A nanobody against a bacterial phosphohydrolase

Our target was a bacterial phosphohydrolase, or possibly one domain of it, with this sequence: MDKSNANIDPEAIISRVYPAGNPTRDLLLRHGDLVARKALMVLDRAPWLEADRSFVVQAAVLHDIGIGRTRCPDLGCTGTLPYVCHGVEGRKILDRLDLKRHGRVCECHVGVGISARQVVRQHLPLPVRDMVPFSVEERLICYADKFFSKTDNGRHEKTIEEITAGLARYEAAYADRFLTLHRMFNQAPGDPVDSSADPWPGGERLP

Our binder was a nanobody, numbered here sequentially rather than by antibody convention, that began as: QVQLQESGGGLVQPGGSLRLSCAASGTTFIILSMGWYRQAPGKERELVASIFGSSLTDYAESVEGRFTISRDNVKNTLYLQMNSLKPEDTAMYYCRDQSFNSWGQGTQVTVSS

A model of the two together, with the target as the first chain:
């Protein structure tokens, strides 16, 4: 069935995959709404960015649609796949609905993107390809997603320090990539760069 | 592309109630991210209440417990139930669709004896 991208109802799509009475449904809707709210707040404070706001809301609500295919008991998910697969599985669901743009967001939001090299190096149970956020909207949703855990019902919006510490435990490059996104969404073009971050204070490094 | 029309404003005594409505038209949409804002004379426009999807509502501290935001997705209508109105609530009230960054024309609320 061909749907216009401008007129989809992402909550109806979530409810089709996760019917009423499935506790995962309520967790996904709440998490998606928190991510959508954060993303829109970022855009309101960043007038230099041009983003498709309606797509951002839709994709944020849908971004975790694949988790039911994974094994994650804390979220009520009784699938068989490892949790890291939820992005690829979400893409598969949305591609079948001809929502390929939204499917890209599912795939590229896990971690701070996952590269083909990382899939090989870490023996991840994922396709060997780059699954990294590219568009402003993909990057924004990936960024906003990091502020909220699904397991605490969104009660705590994480600080930048909490996010970077958590990301560094999974992959060292994630923290740096997240900070790049943070600068993109919080520093207007032409704003002064924070010069206090000198990696080589006092000259050359000594052993 | 989304057109918003507020209604339900008027003159009311302190302690009274009003219900504002915001009808959305122009396309068939589900209301996912909308809010009510107000602007008193000489002041900046401020957020009063917002709704994000089916699970999040936010209220300004000055109205919490007195105002209730709600929606009817069949009618594409956003509501603001305003109870225990105070003279400080006097303002032009606007609805905003945050997905399309669209604003209504406003409806005046005046709380005066």
């Amino acid at each position: 069935m061909d749907k216009s991208n401008a007129n989809i109802d992402p909550e109806a799509i979530i409810s089709r995959v996760y019917p009423a009475g499935n506790p995962t449904r309520d967790l996904l809707l709440r998490h998606g709404d928190l991510v959508a709210r954060k993303a829109l707040m970022v855009l309101d404070r960043a007038p230099w960015l041009e983003a498709d706001r309606s797509f951002v809301v839709q994709a944020a609500v849908l971004h975790d649609i694949g988790i039911g295919r994974t094994r994650c008991p804390d979220l009520g998910c009784t699938g068989t796949l490892p949790y890291v697969c939820h992005g690829v599985e979400g893409r598969k669901i949305l591609d079948r609905l001809d929502l390929k743009r939204h499917g890209r967001v599912c795939e590229c939001h896990v971690g701070v993107g996952i590269s083909a090299r990382q899939v090989v190096r870490q023996h991840l149970p994922l396709p060997v390809r780059d699954m990294v956020p590219f568009s402003v909207e993909e990057r924004l949703i990936c960024y906003a997603d990091k502020f909220f855990s699904k397991t605490d019902n969104g009660r705590h919006e994480k600080t930048i320090e909490e996010i970077t510490a958590g990301l560094a435990r999974y992959e060292a490059a994630y923290a740096d990539r997240f900070l790049t996104l943070h600068r993109m969404f919080n520093q207007a073009p032409g704003d002064p760069v924070d010069s206090s971050a000198d990696p080589w204070p006092g000259g050359e490094r000594l052993p | 592309q989304v057109q918003l029309q507020e209604s339900g404003g008027g003159l009311v005594q302190p302690g009274g109630s009003l219900r504002l409505s915001c009808a959305a038209s122009g396309t068939t949409f589900i209301i996912l991210s909308m809010g009510w804002y107000r602007q008193a004379p000489g002041k900046e426009r401020e957020l009063v209440a917002s709704i994000f999807g089916s699970s999040l509502t936010d209220y300004a501290e000055s109205v919490e417990g007195r105002f209730t935001i709600s929606r009817d997705n069949v009618k594409n209508t956003l509501y603001l139930q305003m109870n225990s109105l105070k003279p400080e609530d006097t303002a032009m009230y606007y609805c905003r669709d945050q997905s399309f960054n669209s604003w209504g024309q406003g409806t005046q609320v005046t709380v005066s004896s």

The site was mostly helical. It offered the charges of Asp33, Arg37, Asp44 and Arg53, alongside nonpolar surface from Pro10, Leu34, Val57 and Val61. Every structure and outcome here was computed, and none was tested by experiment.

We began with binder glycine 53 to serine, in CDR2, where the glycine grazed target Glu11 and Asp33. With serine in place, predicted binding was weaker than for the starting design. The serine hydrogen-bonded to Asp33, but binder Ser54 lost its backbone bond to Glu11, perhaps a poor trade.

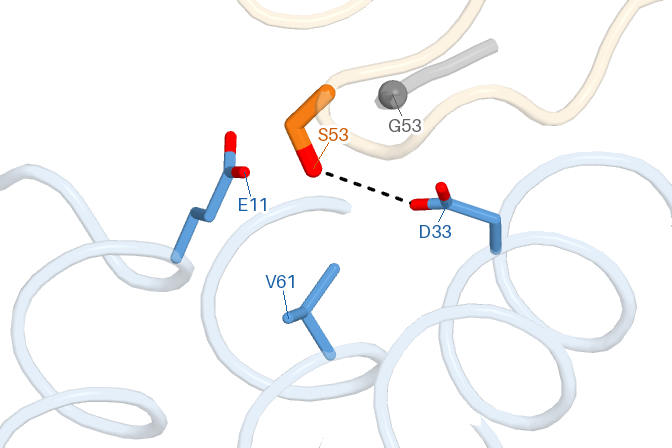
Glycine 53 to serine, with the old residue gray, the new orange, and target Glu11, Asp33 and Val61 blue. Throughout, dashed lines are the polar contacts of just the one model drawn; some don't hold up in repeat predictions, and the text doesn't count them.

Next came serine 99 to tryptophan, in CDR3. The serine lay against target Ser54, their backbones hydrogen-bonded. The prediction was a probable impairment. The nanobody docked differently, with tryptophan bonding to target Asp33 and covering Ala36, Leu40, Val57 and Val61. The large ring may have favored that greasier surface.

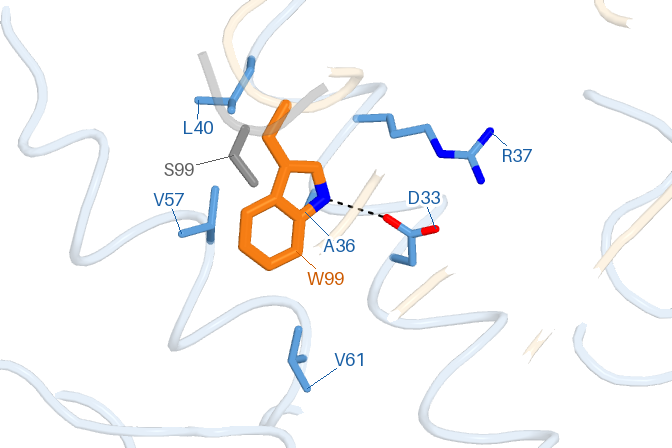
Serine 99 to tryptophan near target Asp33, Leu40 and Val57, with the old binder laid onto the new pose.

Serine 99 to isoleucine was then paired with asparagine 101 to histidine, replacing residues that touched target Ser54 and Arg53, respectively. In this variant, modelled binding was far weaker than at the start. No reliable placement emerged, so contacts could not explain why.

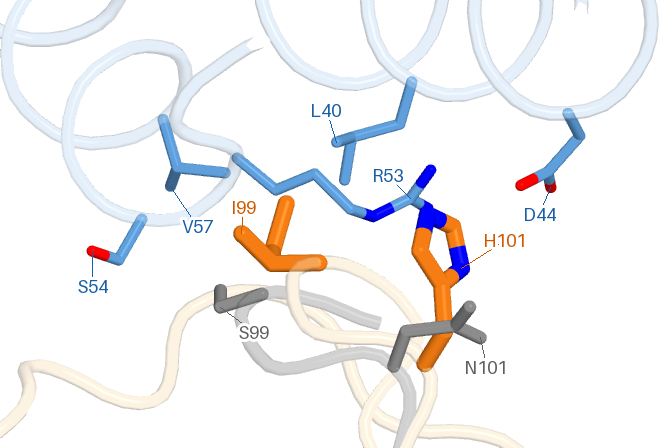
Serine 99 to isoleucine and asparagine 101 to histidine, laid onto the earlier pose near target Arg53 and Ser54.

Another variant combined glycine 53 to isoleucine with serine 54 to alanine. The glycine had brushed target Glu11 and Asp33, and the serine's backbone had bonded to both. Basically, the pair pushed predicted binding upward, and this became the current lead. Ile53 rested on target Pro10 and Glu11, Ala54 met Leu29, and both backbones bonded to Asp33, as did that of binder Leu56. Added nonpolar contact plausibly helped, though this comparison could not apportion the credit.

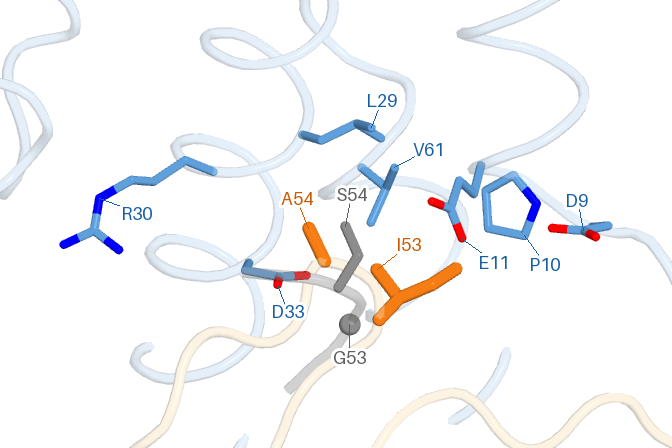
Glycine 53 to isoleucine and serine 54 to alanine, near target Pro10, Glu11, Leu29 and Asp33.

On that background came leucine 56 to phenylalanine. The leucine nestled against target Asp33, Leu34 and Arg37. The sequence containing phenylalanine was predicted to bind far more loosely. The ring met Arg30 and Asp33 instead, and binder positions 53 and 56 lost their backbone bonds to Asp33, suggesting that it fitted poorly in leucine's place.

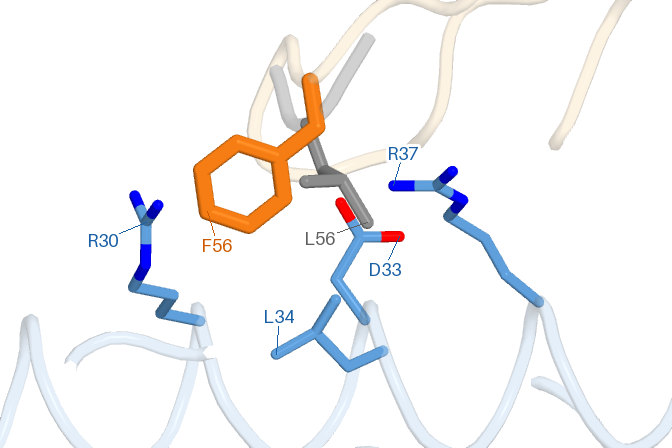
Leucine 56 to phenylalanine, near target Arg30, Asp33, Leu34 and Arg37.

Phenylalanine 29 to tryptophan, in CDR1, accompanied isoleucine 53 to leucine. The phenylalanine skimmed target Asn7, while the isoleucine covered Pro10 and Glu11. With these edits, computed binding suffered. Tryptophan still only skimmed Asn7, and leucine exchanged Pro10 for Val61. Losing Pro10 may have mattered, but neither edit was tested alone.

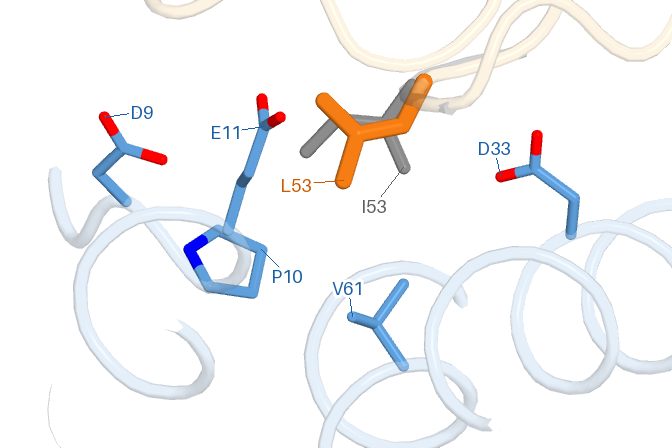
Isoleucine 53 to leucine, near target Pro10, Glu11 and Val61.

Then came serine 55 to lysine with serine 99 to glutamate. The first serine lightly touched target Asp33, and the second paired with target Ser54. With both edits in place, predicted binding was far weaker than for the current lead. The complex was too uncertain to implicate either new charge.

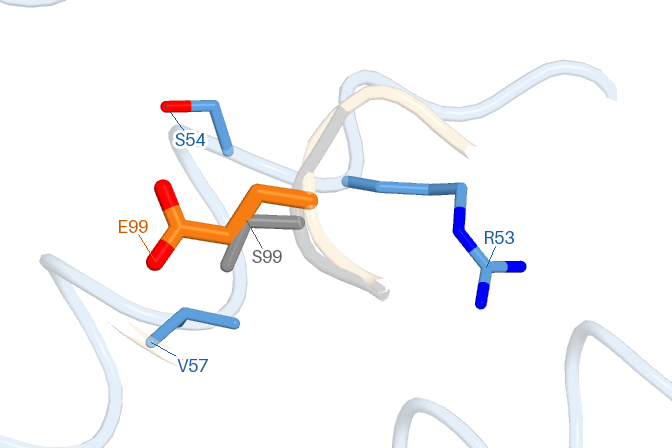
Serine 99 to glutamate, near target Arg53, Ser54 and Val57.

Serine 99 to arginine changed that same partner of target Ser54 on its own. The forecast was a probable impairment, and a large one. Arginine lay against target Val57, the backbone pairing vanished, and the nanobody shifted, losing CDR2 contacts with Pro10, Asp33 and Ala36. A long side chain here apparently disturbed the neighboring loop too.

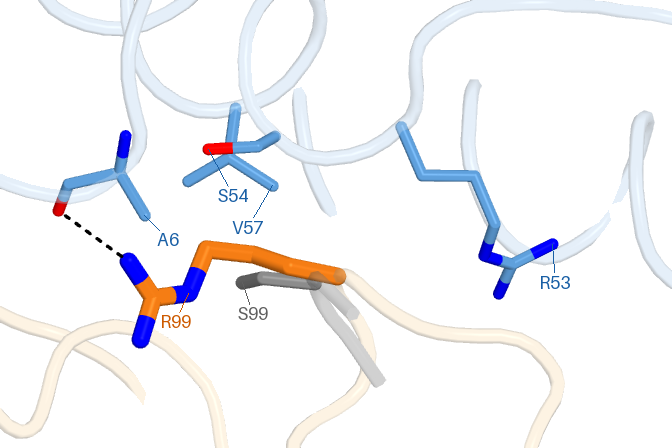
Serine 99 to arginine, near target Ser54 and Val57.

Next door was glutamine 98 to aspartate. The glutamine made a backbone hydrogen bond to target Arg53. In the aspartate variant, the modelled association was much weaker than in the current lead. An acid near arginine might sound attractive, but no dependable arrangement was found, leaving the cause open.

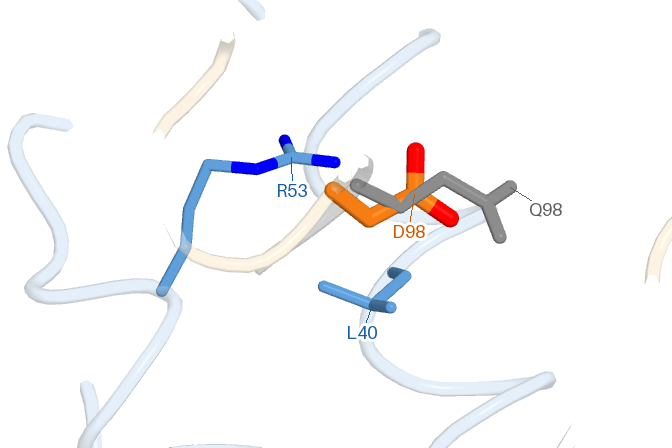
Glutamine 98 to aspartate, laid onto the earlier pose near target Leu40 and Arg53.

Arginine 96 to asparagine replaced a residue that formed a salt bridge with target Asp44 but also sat near the like charge of Arg53. This pushed predicted binding sharply downward, and the binder's position became uncertain. The salt bridge was probably worth more than any relief from repulsion.

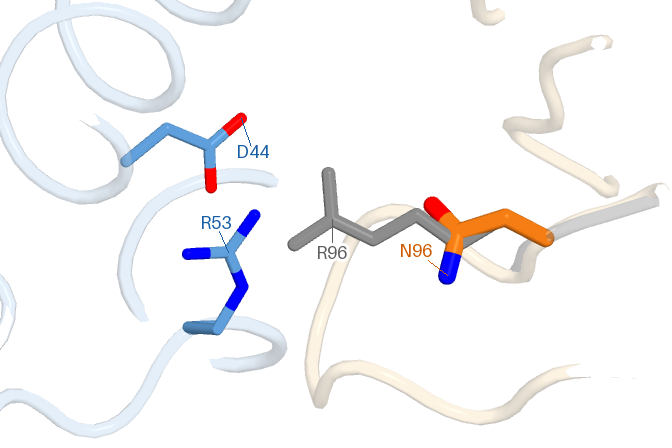
Arginine 96 to asparagine, laid onto the earlier pose near target Asp44 and Arg53.

Phenylalanine 52 to histidine arrived together with serine 99 to arginine. The phenylalanine lay across target Asp33, Ala36 and Arg37, and the serine against Ser54. This sequence was expected to bind much more loosely. Arginine kept the backbone pairing this time, but histidine lost Ala36, and binder Ile53 and Ala54 lost their bonds to Asp33. Since arginine alone had already fared badly, histidine's share was unclear.

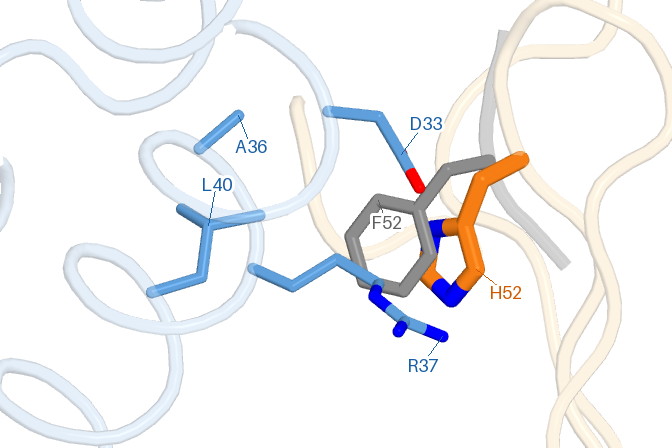
Phenylalanine 52 to histidine, near target Asp33, Ala36 and Arg37.

Leucine 56 to isoleucine with serine 99 to proline changed the residues facing target Leu34 and Ser54, respectively. Here, computed binding suffered greatly. The nanobody sat differently, with isoleucine on target Asp26 and Leu29, and proline on Arg37, Lys38 and Phe148. Proline constrains the backbone and lacks an amide hydrogen, which might have upset the pairing, though either edit could have been responsible.

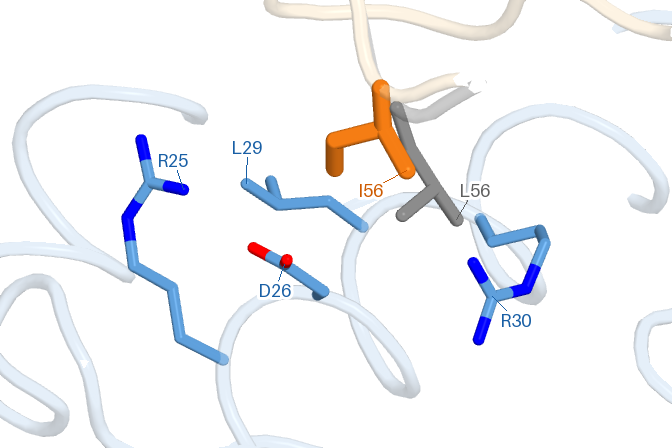
Leucine 56 to isoleucine near target Asp26 and Leu29, with the old binder laid onto the new pose.

Isoleucine 53 to glycine restored the original residue opposite target Pro10 and Glu11, while keeping binder Ala54. With glycine back, predicted binding was far weaker than for the current lead, and no trustworthy pose remained. Alanine alone was apparently insufficient, which pointed to the isoleucine as important in the earlier gain.

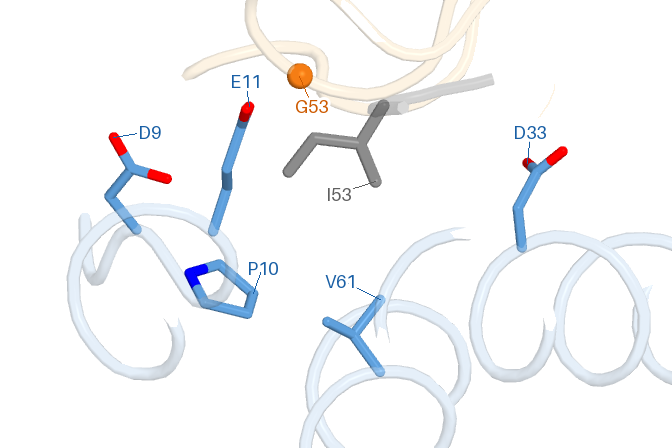
Isoleucine 53 to glycine, near target Pro10, Glu11 and Asp33.

Phenylalanine 29 to glutamate was coupled with phenylalanine 52 to leucine. The first ring scarcely reached target Asn7, while the second covered Asp33, Ala36 and Arg37. The prediction was a probable impairment, and a severe one. Glutamate made only glancing contacts, leucine missed Ala36, and binder Ile53 lost Pro10 and its bond to Asp33. The ring at 52 may have braced CDR2, but the edits could not be separated.

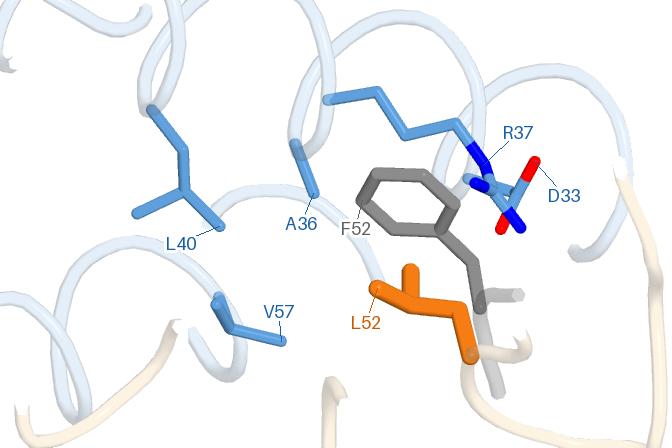
Phenylalanine 52 to leucine, near target Asp33, Ala36 and Arg37.

Isoleucine 53 to valine took one carbon from the side chain touching target Pro10 and Glu11. In this variant, modelled binding was stronger, making it the current lead. Valine kept both contacts and the backbone bond to Asp33, and added Val61. Binder Ser55 gained a backbone bond to Asp33, although Phe52 lost Ala36. The compact branch probably let the loop seat better.

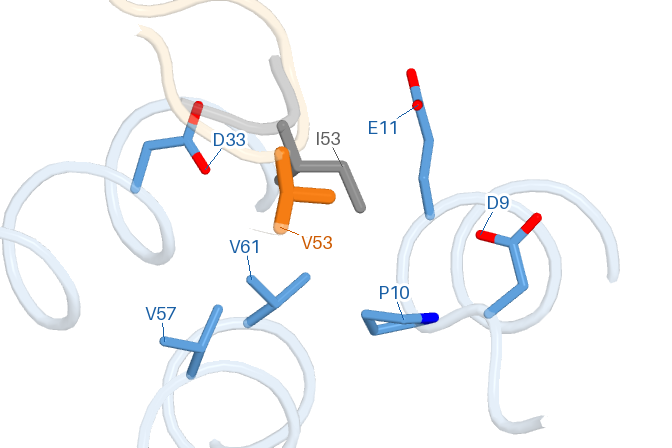
Isoleucine 53 to valine, near target Pro10, Glu11, Asp33 and Val61.

With valine retained, leucine 56 to isoleucine was tried alone, at the contact with target Asp33, Leu34 and Arg37. Basically, it drove predicted binding steeply downward. Isoleucine kept the backbone bond to Asp33 but traded Leu34 and Arg37 for Arg30, as phenylalanine had. Shape seemed to matter beyond greasiness.

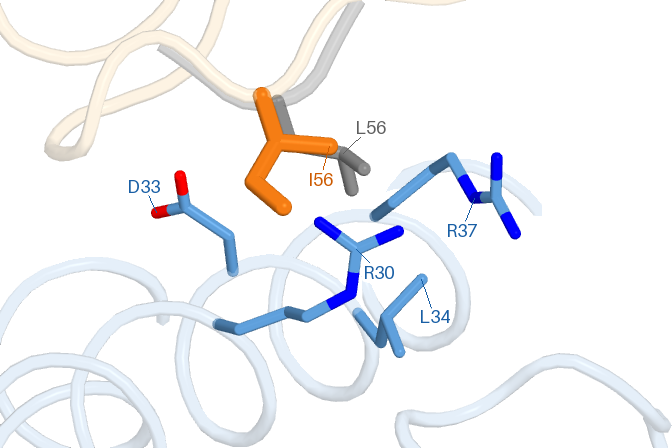
Leucine 56 to isoleucine, near target Arg30, Asp33, Leu34 and Arg37.

Serine 55 to proline changed a residue whose backbone bonded to target Asp33. The sequence containing proline was predicted to bind more loosely. Proline only grazed Asp33, and binder Val53 slipped off Pro10. The missing amide hydrogen was a likely cause.

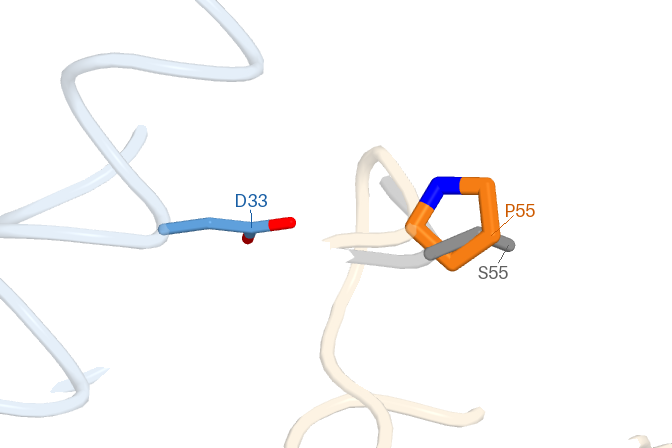
Serine 55 to proline, near target Asp33.

The best design overall therefore carried valine 53 and alanine 54, and was predicted to bind far better than the start, with a confidently modelled interface. Its sequence was: QVQLQESGGGLVQPGGSLRLSCAASGTTFIILSMGWYRQAPGKERELVASIFVASLTDYAESVEGRFTISRDNVKNTLYLQMNSLKPEDTAMYYCRDQSFNSWGQGTQVTVSS

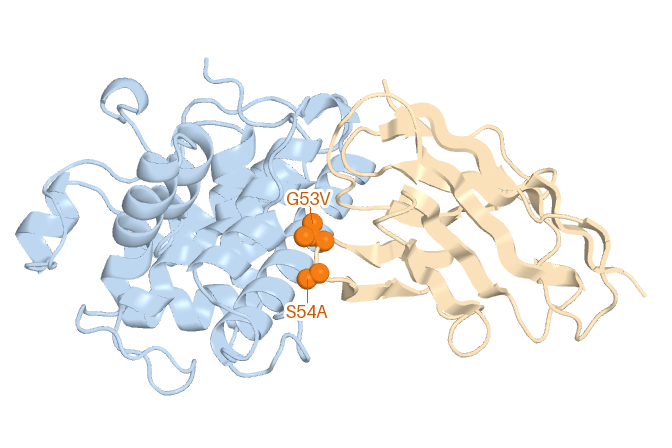
The final complex, with target pale blue, binder pale orange, and the changed side chains, Val53 and Ala54, as orange spheres.

So what did this target want? The predictions favored a CDR2 whose backbone, from positions 53 to 56, hydrogen-bonded to target Asp33. They favored a compact, branched, nonpolar valine at 53 against target Pro10, Glu11 and Val61, and leucine at 56 against Leu34 and Arg37. Binder Ala54, the aromatic Phe52, Ile30 and Leu32 in CDR1, and the Asp58 salt bridge to target Arg37 supported that interface, though their separate contributions were not established.

In CDR3, the predictions favored keeping Arg96 opposite target Asp44, Gln98 beside target Arg53, and the small Ser99 paired with target Ser54. They argued against glycine or serine at binder position 53, proline at 55, isoleucine or phenylalanine at 56, asparagine at 96, aspartate at 98, and bulky side chains at 99.